Target: DNA binding HTH domain-containing protein from an Acidobacteriota bacterium: MPKSSKKKAPASRASGPARKIVPLATMEKQAIANALKVVNDDKLKAARLLGIGKTTLYRKLKEYGW
Starting antibody Fv, with each chain numbered sequentially from its first residue: VH: QVQLVQSGAEVKKPGSSVKVSCKAFGGIPIVNRWSWVRQAPGQGLEWMGRISSFPNIENYAQKFQGRVTLIADKSTNTAYMELSSLRSEDTAVYYCAGWMKSDRGPYHAIWGQGTMVTVSS VL: DIQMTQSPSSLSASVGDRVTITCRASQGVDPHLAWYQQKPEKAPKSLIYAASDLQSGVPSRFSGSGSGTDFTLTISSLQPEDFATYYCQQFVFAPRTFGGGTKVEIK

The structures and the binding outcomes here are all computed, not measured, and experiments could well tell a different story.

The first mutant carried heavy N32A, in CDR-H1, made directly on the starting antibody. The model could not place that antibody on the target with any confidence, so no contact can be assigned to Asn32 at this stage. Predicted binding was unchanged, and the starting antibody remained the current lead. Alanine removes a polar amide, but the mutant's pose was just as uncertain, so the structure offers no explanation for the neutral result.

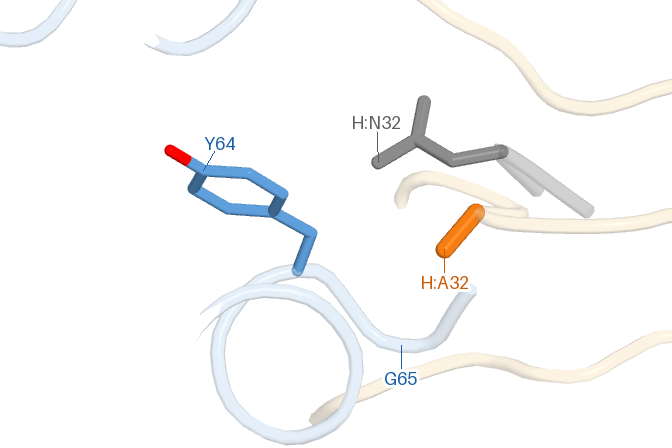
Heavy N32A in close-up, with the old binder laid onto the new pose: old side chain gray, new one orange, and the target's Tyr64 and Gly65 blue. Dashes in these pictures mark polar contacts in a single prediction; the description keeps to bonds found in a majority of the models.

Light D30E came next, in CDR-L1, again on the starting antibody and again with no dependable contacts for the original aspartate. The mutant ranked level with the current lead, which was kept. Glutamate has the same negative charge on a slightly longer side chain, and that similarity probably accounts for the small effect. The pose stayed uncertain.

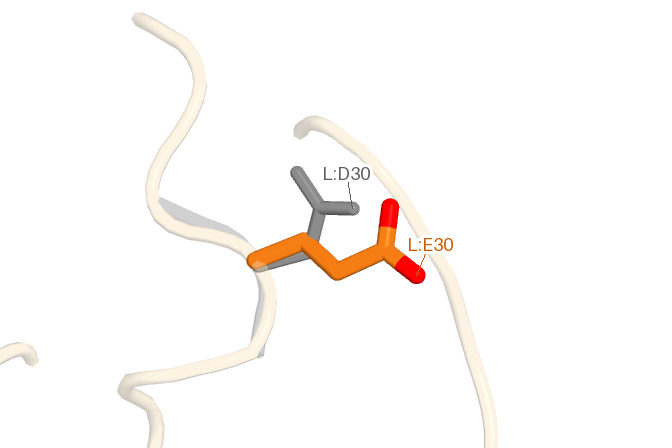
Light D30E in close-up, with the old binder laid onto the new pose; no target residue lies close enough to be drawn.

Heavy Y107F, in CDR-H3, removed only a hydroxyl group from the starting antibody. What Tyr107 touched could not be read from the uncertain model. In silico the mutant performed about as well as the current lead, so Tyr107 stayed. Phenylalanine keeps the aromatic ring, which may be why little changed, although the new pose was no clearer than the old.

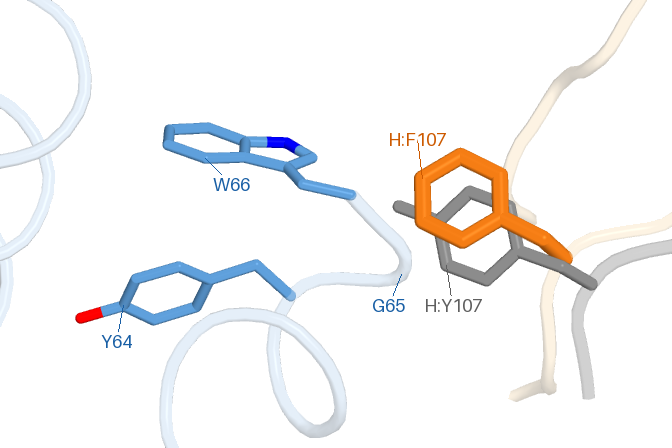
Heavy Y107F in close-up, with the target's Tyr64, Gly65 and Trp66.

The next mutant replaced a proline in CDR-L1 with the smaller alanine: light P31A. The starting antibody still gave no trustworthy contacts for Pro31. This mutation is computed to be unfavorable, by a plain margin, and it was not carried forward. With neither pose reliable, the contacts cannot say why.

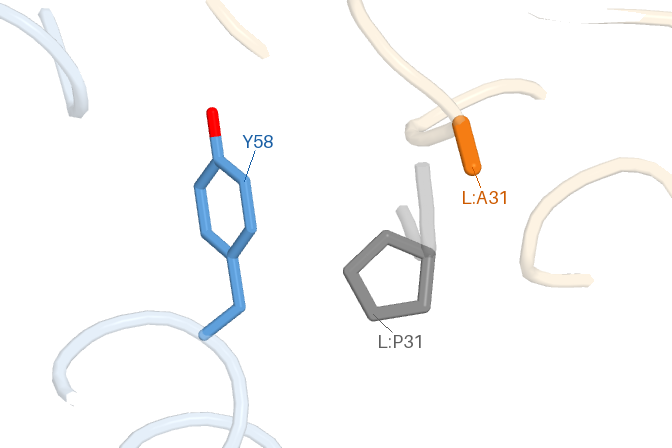
Light P31A in close-up, with the target's Tyr58.

At the neighboring position, light H32W exchanged a histidine for a much larger aromatic residue. His32 had no contacts that could be assigned with confidence. The mutant outperformed the starting antibody in silico and became the current lead. Trp32 was now placed against the target's Lys43, Tyr58, Leu61 and Lys62, in a pose the model held with confidence. The likely reason is the broad aromatic surface of tryptophan, which can cover Tyr58, Leu61 and the greasy stems of the two lysines.

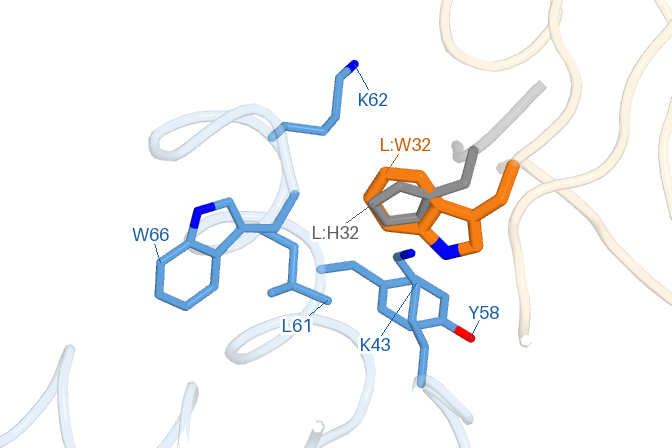
Light H32W in close-up, with the target's Lys43, Tyr58, Leu61, Lys62 and Trp66.

Heavy F54I, in CDR-H2, was then made on the Trp32 lead. Phe54 only grazed the target's Lys29. Predicted binding was unchanged, and Phe54 was retained. Ile54 made the same glancing contact with Lys29, so this side chain probably sits too far out for its size or aromaticity to matter much.

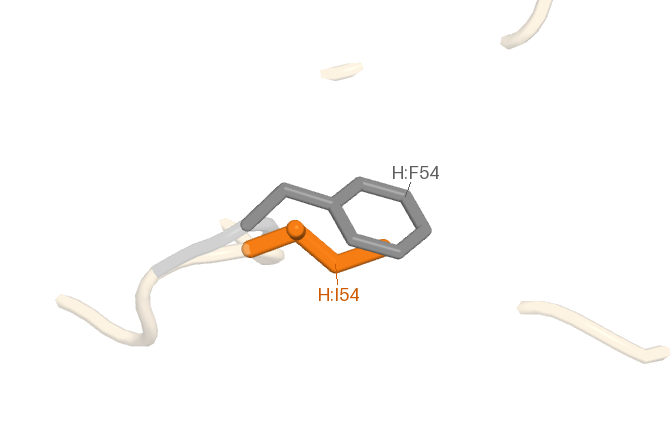
Heavy F54I in close-up; no target residue lies close enough to be drawn.

Light R96H altered a busier position, in CDR-L3. In the current lead, Arg96 formed a salt bridge with the target's Asp41 and a hydrogen bond to the backbone of Trp66, while sitting near the like-charged Lys43. The mutant ranked about the same, and Arg96 was kept. His96 still made a hydrogen bond to Asp41 but lost the one to Trp66. Elsewhere, heavy Asn32 gained a hydrogen bond to the backbone of Tyr64 and packing on Gly65, while heavy Arg33, Pro55 and Tyr107 each lost a contact. These mixed changes may have offset one another.

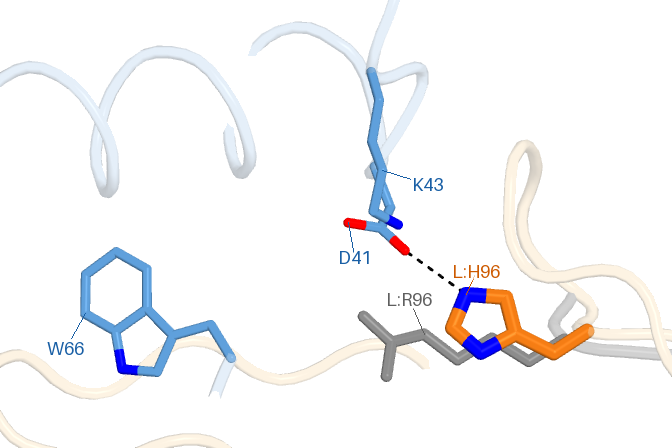
Light R96H in close-up, with the target's Asp41, Lys43 and Trp66.

Light D30K returned to CDR-L1, this time reversing the charge. In the current lead, Asp30 made only a slight contact with the target's Tyr58. The mutant ranked worse, so the aspartate stayed. The model also lost its confident placement of the complex. The target's Lys43 and Lys62 both lie beneath the adjacent Trp32, so a plausible reason is that another positive charge is unwelcome here; the earlier change to glutamate, which kept the negative charge, had been neutral.

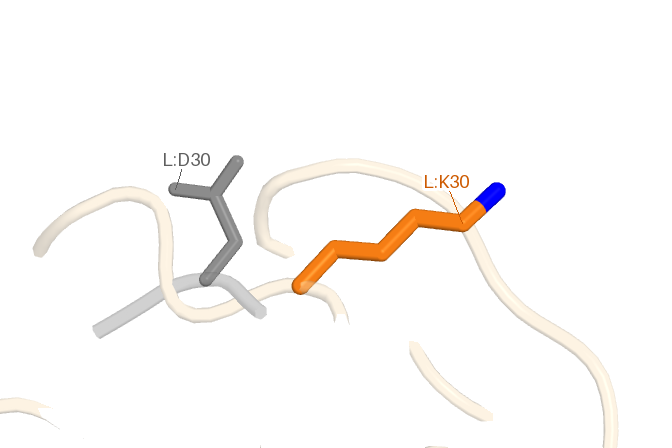
Light D30K in close-up; no target residue lies close enough to be drawn.

In CDR-L3, light V92F put a large aromatic ring where the current lead had a small aliphatic side chain. Val92 was joined to the target's Lys43 by a hydrogen bond between the two backbones. Predicted binding was unchanged, and valine remained. Phe92 kept a backbone hydrogen bond to Lys43 and packed on Asp42, Lys43 and Leu44. Light Ala94 gained a backbone hydrogen bond with Asn40, but heavy Asn59 lost its packing on Asp41. The extra surface brought no predicted gain, and the contacts do not make clear why.

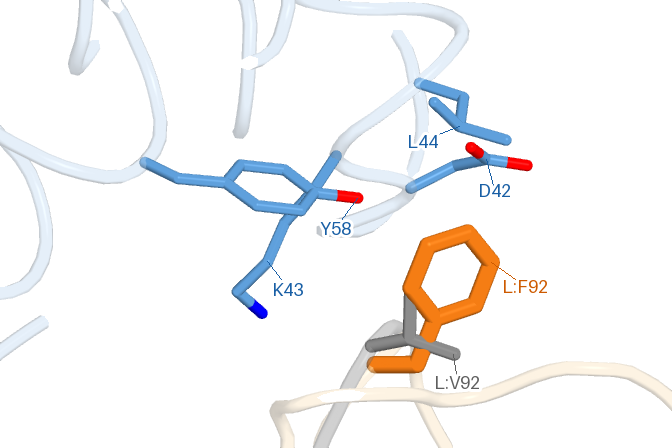
Light V92F in close-up, with the target's Asp42, Lys43, Leu44 and Tyr58.

Heavy Y107L tested the CDR-H3 tyrosine again, now with a confident pose for comparison. In the current lead, Tyr107 made hydrogen bonds to the backbone of the target's Glu63 and Tyr64 and packed on Tyr64 and Gly65. Even so, the mutant was computed to be neither favorable nor unfavorable, and Tyr107 stayed. Leu107 could not replace the hydrogen bonds and kept only the packing on Gly65. Together with the neutral Y107F, this suggests that the tyrosine's polar contacts contribute little to the prediction.

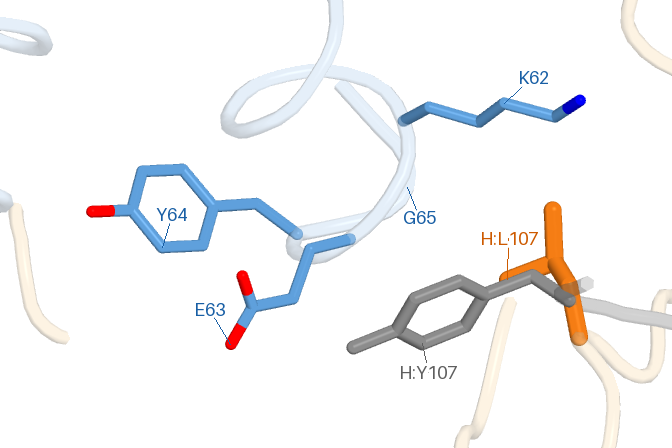
Heavy Y107L in close-up, with the target's Lys62, Glu63, Tyr64 and Gly65.

Heavy S52I brought a greasy side chain into CDR-H2. In the current lead, the small, polar Ser52 made only marginal contact with the target's Trp66. The mutant ranked better and became the current lead, now carrying light Trp32 and heavy Ile52. Ile52 packed properly on Trp66, and light Tyr49 gained packing on Gly65. The probable reason is that a larger, nonpolar side chain suits the tryptophan surface better than serine does.

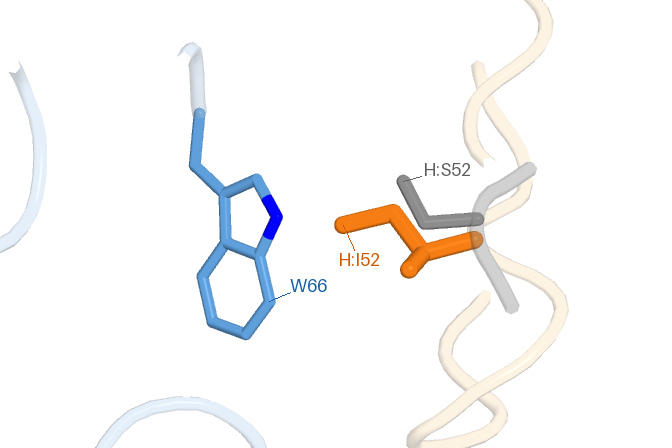
Heavy S52I in close-up, with the target's Trp66.

Heavy P55F, also in CDR-H2, was built on that new lead. Pro55 already packed on the target's Lys29, Gln30, Ala33 and Trp66. Predicted binding was improved, and Phe55 joined the current lead. It touched the same four residues, so the gain did not come from reaching new ones; more likely, the larger aromatic side chain covers them better. Other changes came with it: heavy Glu58 formed a salt bridge with Lys37 and heavy Tyr107 packed on Glu63, while light Tyr49 lost its contact with Gly65.

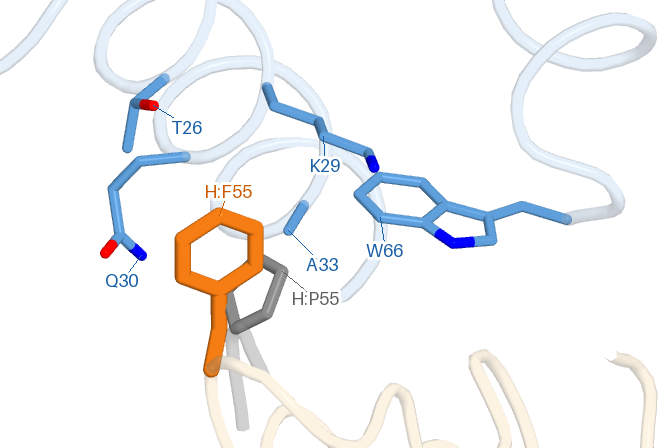
Heavy P55F in close-up, with the target's Thr26, Lys29, Gln30, Ala33 and Trp66.

Heavy F55L then changed that same residue to a smaller, nonaromatic one. Phe55 in the current lead packed on Lys29, Gln30, Ala33 and Trp66 of the target. The mutant underperformed in silico by a large margin, and Phe55 was kept. Leu55 held on to Ala33 and Trp66 but lost Lys29 and Gln30, and heavy Tyr107 no longer packed on Glu63. Leucine's smaller reach probably explains at least part of the drop.

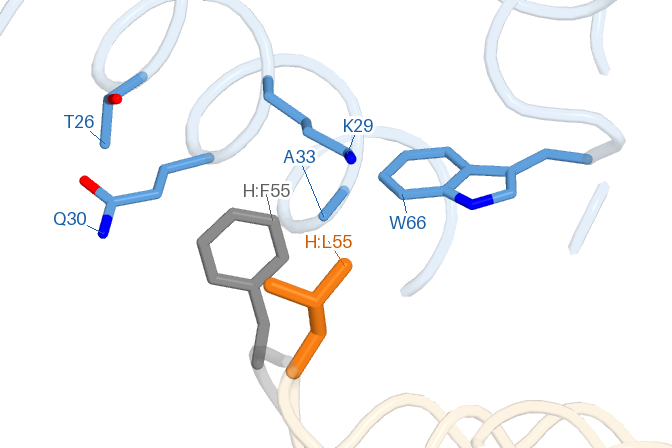
Heavy F55L in close-up, with the target's Thr26, Lys29, Gln30, Ala33 and Trp66.

Heavy I52F exchanged one hydrophobic residue for a bulkier, aromatic one. Ile52 in the current lead packed on the target's Ala33 and Trp66. The two ranked level, and Ile52 remained. Phe52 added Leu36 to its contacts, and packing also appeared from heavy Arg33 on Trp66, heavy Ile57 on Asn34 and light Tyr49 on Gly65. Against this, heavy Asn59 lost its hydrogen bond to the backbone of Leu36, which may have cancelled the gains.

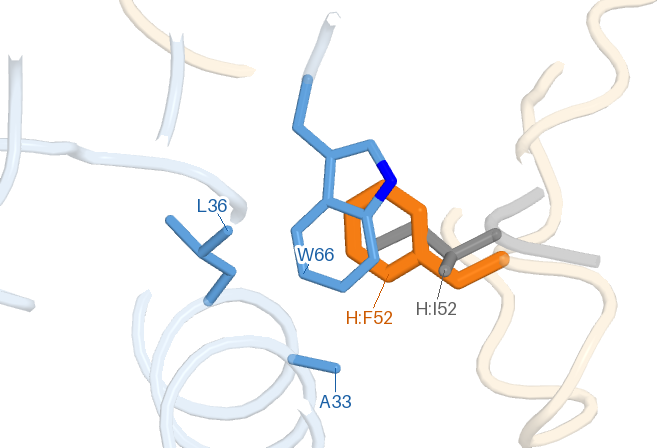
Heavy I52F in close-up, with the target's Ala33, Leu36 and Trp66.

Light V92L lengthened the aliphatic side chain in CDR-L3. In the current lead, Val92 shared a backbone-to-backbone hydrogen bond with the target's Lys43 and packed on that same residue. The mutant is computed to be favorable, and Leu92 entered the current lead. The backbone bond survived, while the side chain now packed on Leu44. Light Ala50 gained packing on Lys62, and heavy Asn59 lost a hydrogen bond to Asn40. One aliphatic side chain against another is a good match and may explain the gain, though Phe92 had also reached Leu44 without benefit in an earlier lead.

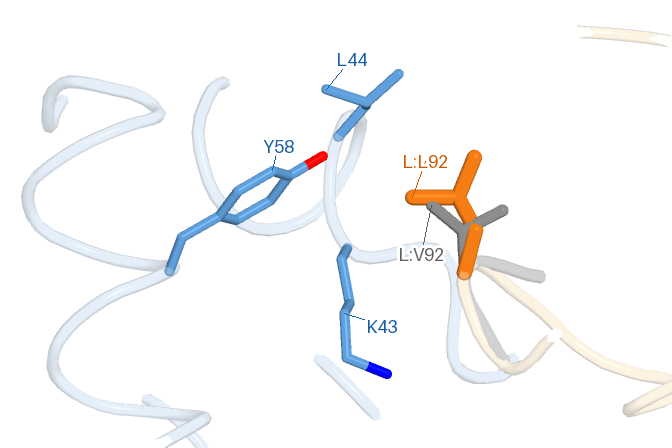
Light V92L in close-up, with the target's Lys43, Leu44 and Tyr58.

Light R96K kept the positive charge in CDR-L3 but changed the group that carries it. Arg96 in the current lead made its salt bridge with the target's Asp41 and its hydrogen bond to the backbone of Trp66, again close to Lys43. Predicted binding was sharply reduced, and Arg96 stayed. Lys96 kept the salt bridge and packed on Asp41, but lost the bond to Trp66. That loss alone is a weak explanation, since His96 had lost it too and ranked level. Small rearrangements around heavy Arg33, heavy Asn59 and light Trp32 do not settle the matter.

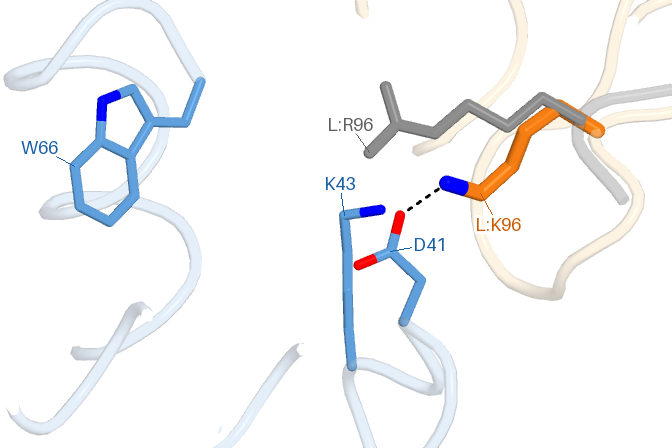
Light R96K in close-up, with the target's Asp41, Lys43 and Trp66.

The overall best design therefore carries light H32W, heavy S52I, heavy P55F and light V92L, and it ranks far better than the starting antibody: VH: QVQLVQSGAEVKKPGSSVKVSCKAFGGIPIVNRWSWVRQAPGQGLEWMGRIISFFNIENYAQKFQGRVTLIADKSTNTAYMELSSLRSEDTAVYYCAGWMKSDRGPYHAIWGQGTMVTVSS VL: DIQMTQSPSSLSASVGDRVTITCRASQGVDPWLAWYQQKPEKAPKSLIYAASDLQSGVPSRFSGSGSGTDFTLTISSLQPEDFATYYCQQFLFAPRTFGGGTKVEIK

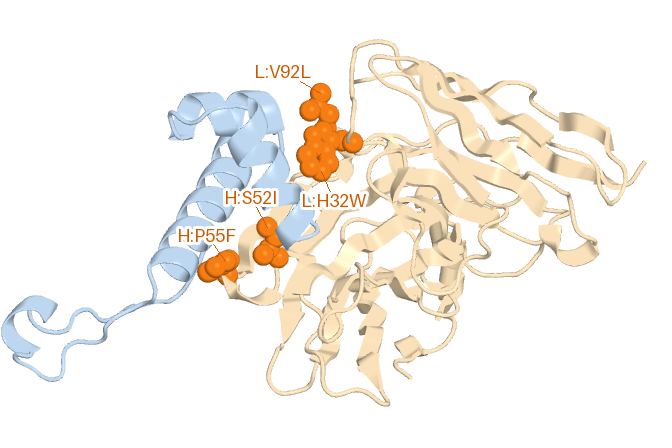
The whole final complex, with the target pale blue, the binder pale orange, and the side chains that differ from the start shown as orange spheres.

For this target, the predictions favor a greasy, partly aromatic surface framed by well-placed charges. Light position 32 favors a large aromatic residue, tryptophan, over Tyr58, Leu61 and the neighboring lysines. Heavy position 55 favors phenylalanine against Lys29, Gln30, Ala33 and Trp66; proline ranked lower and leucine much lower. Heavy position 52 favors a hydrophobic residue facing Trp66, with isoleucine and phenylalanine equivalent. Light position 92 favors leucine beside Leu44, whereas phenylalanine was no better than valine.

Arginine is the safest choice at light position 96, near Asp41 and Trp66. Lysine there is best avoided, and histidine was neutral only in an earlier lead. Light position 30 tolerates either acidic residue but not lysine, and light Pro31 is better left alone. Heavy positions 32, 54 and 107 appear forgiving of the few changes tried. The final model also pairs heavy Arg50 with Asp41, heavy Glu58 with Lys37 and light Asp53 with Lys62; none of these three was mutated, so their importance is only suggested by the matching of opposite charges.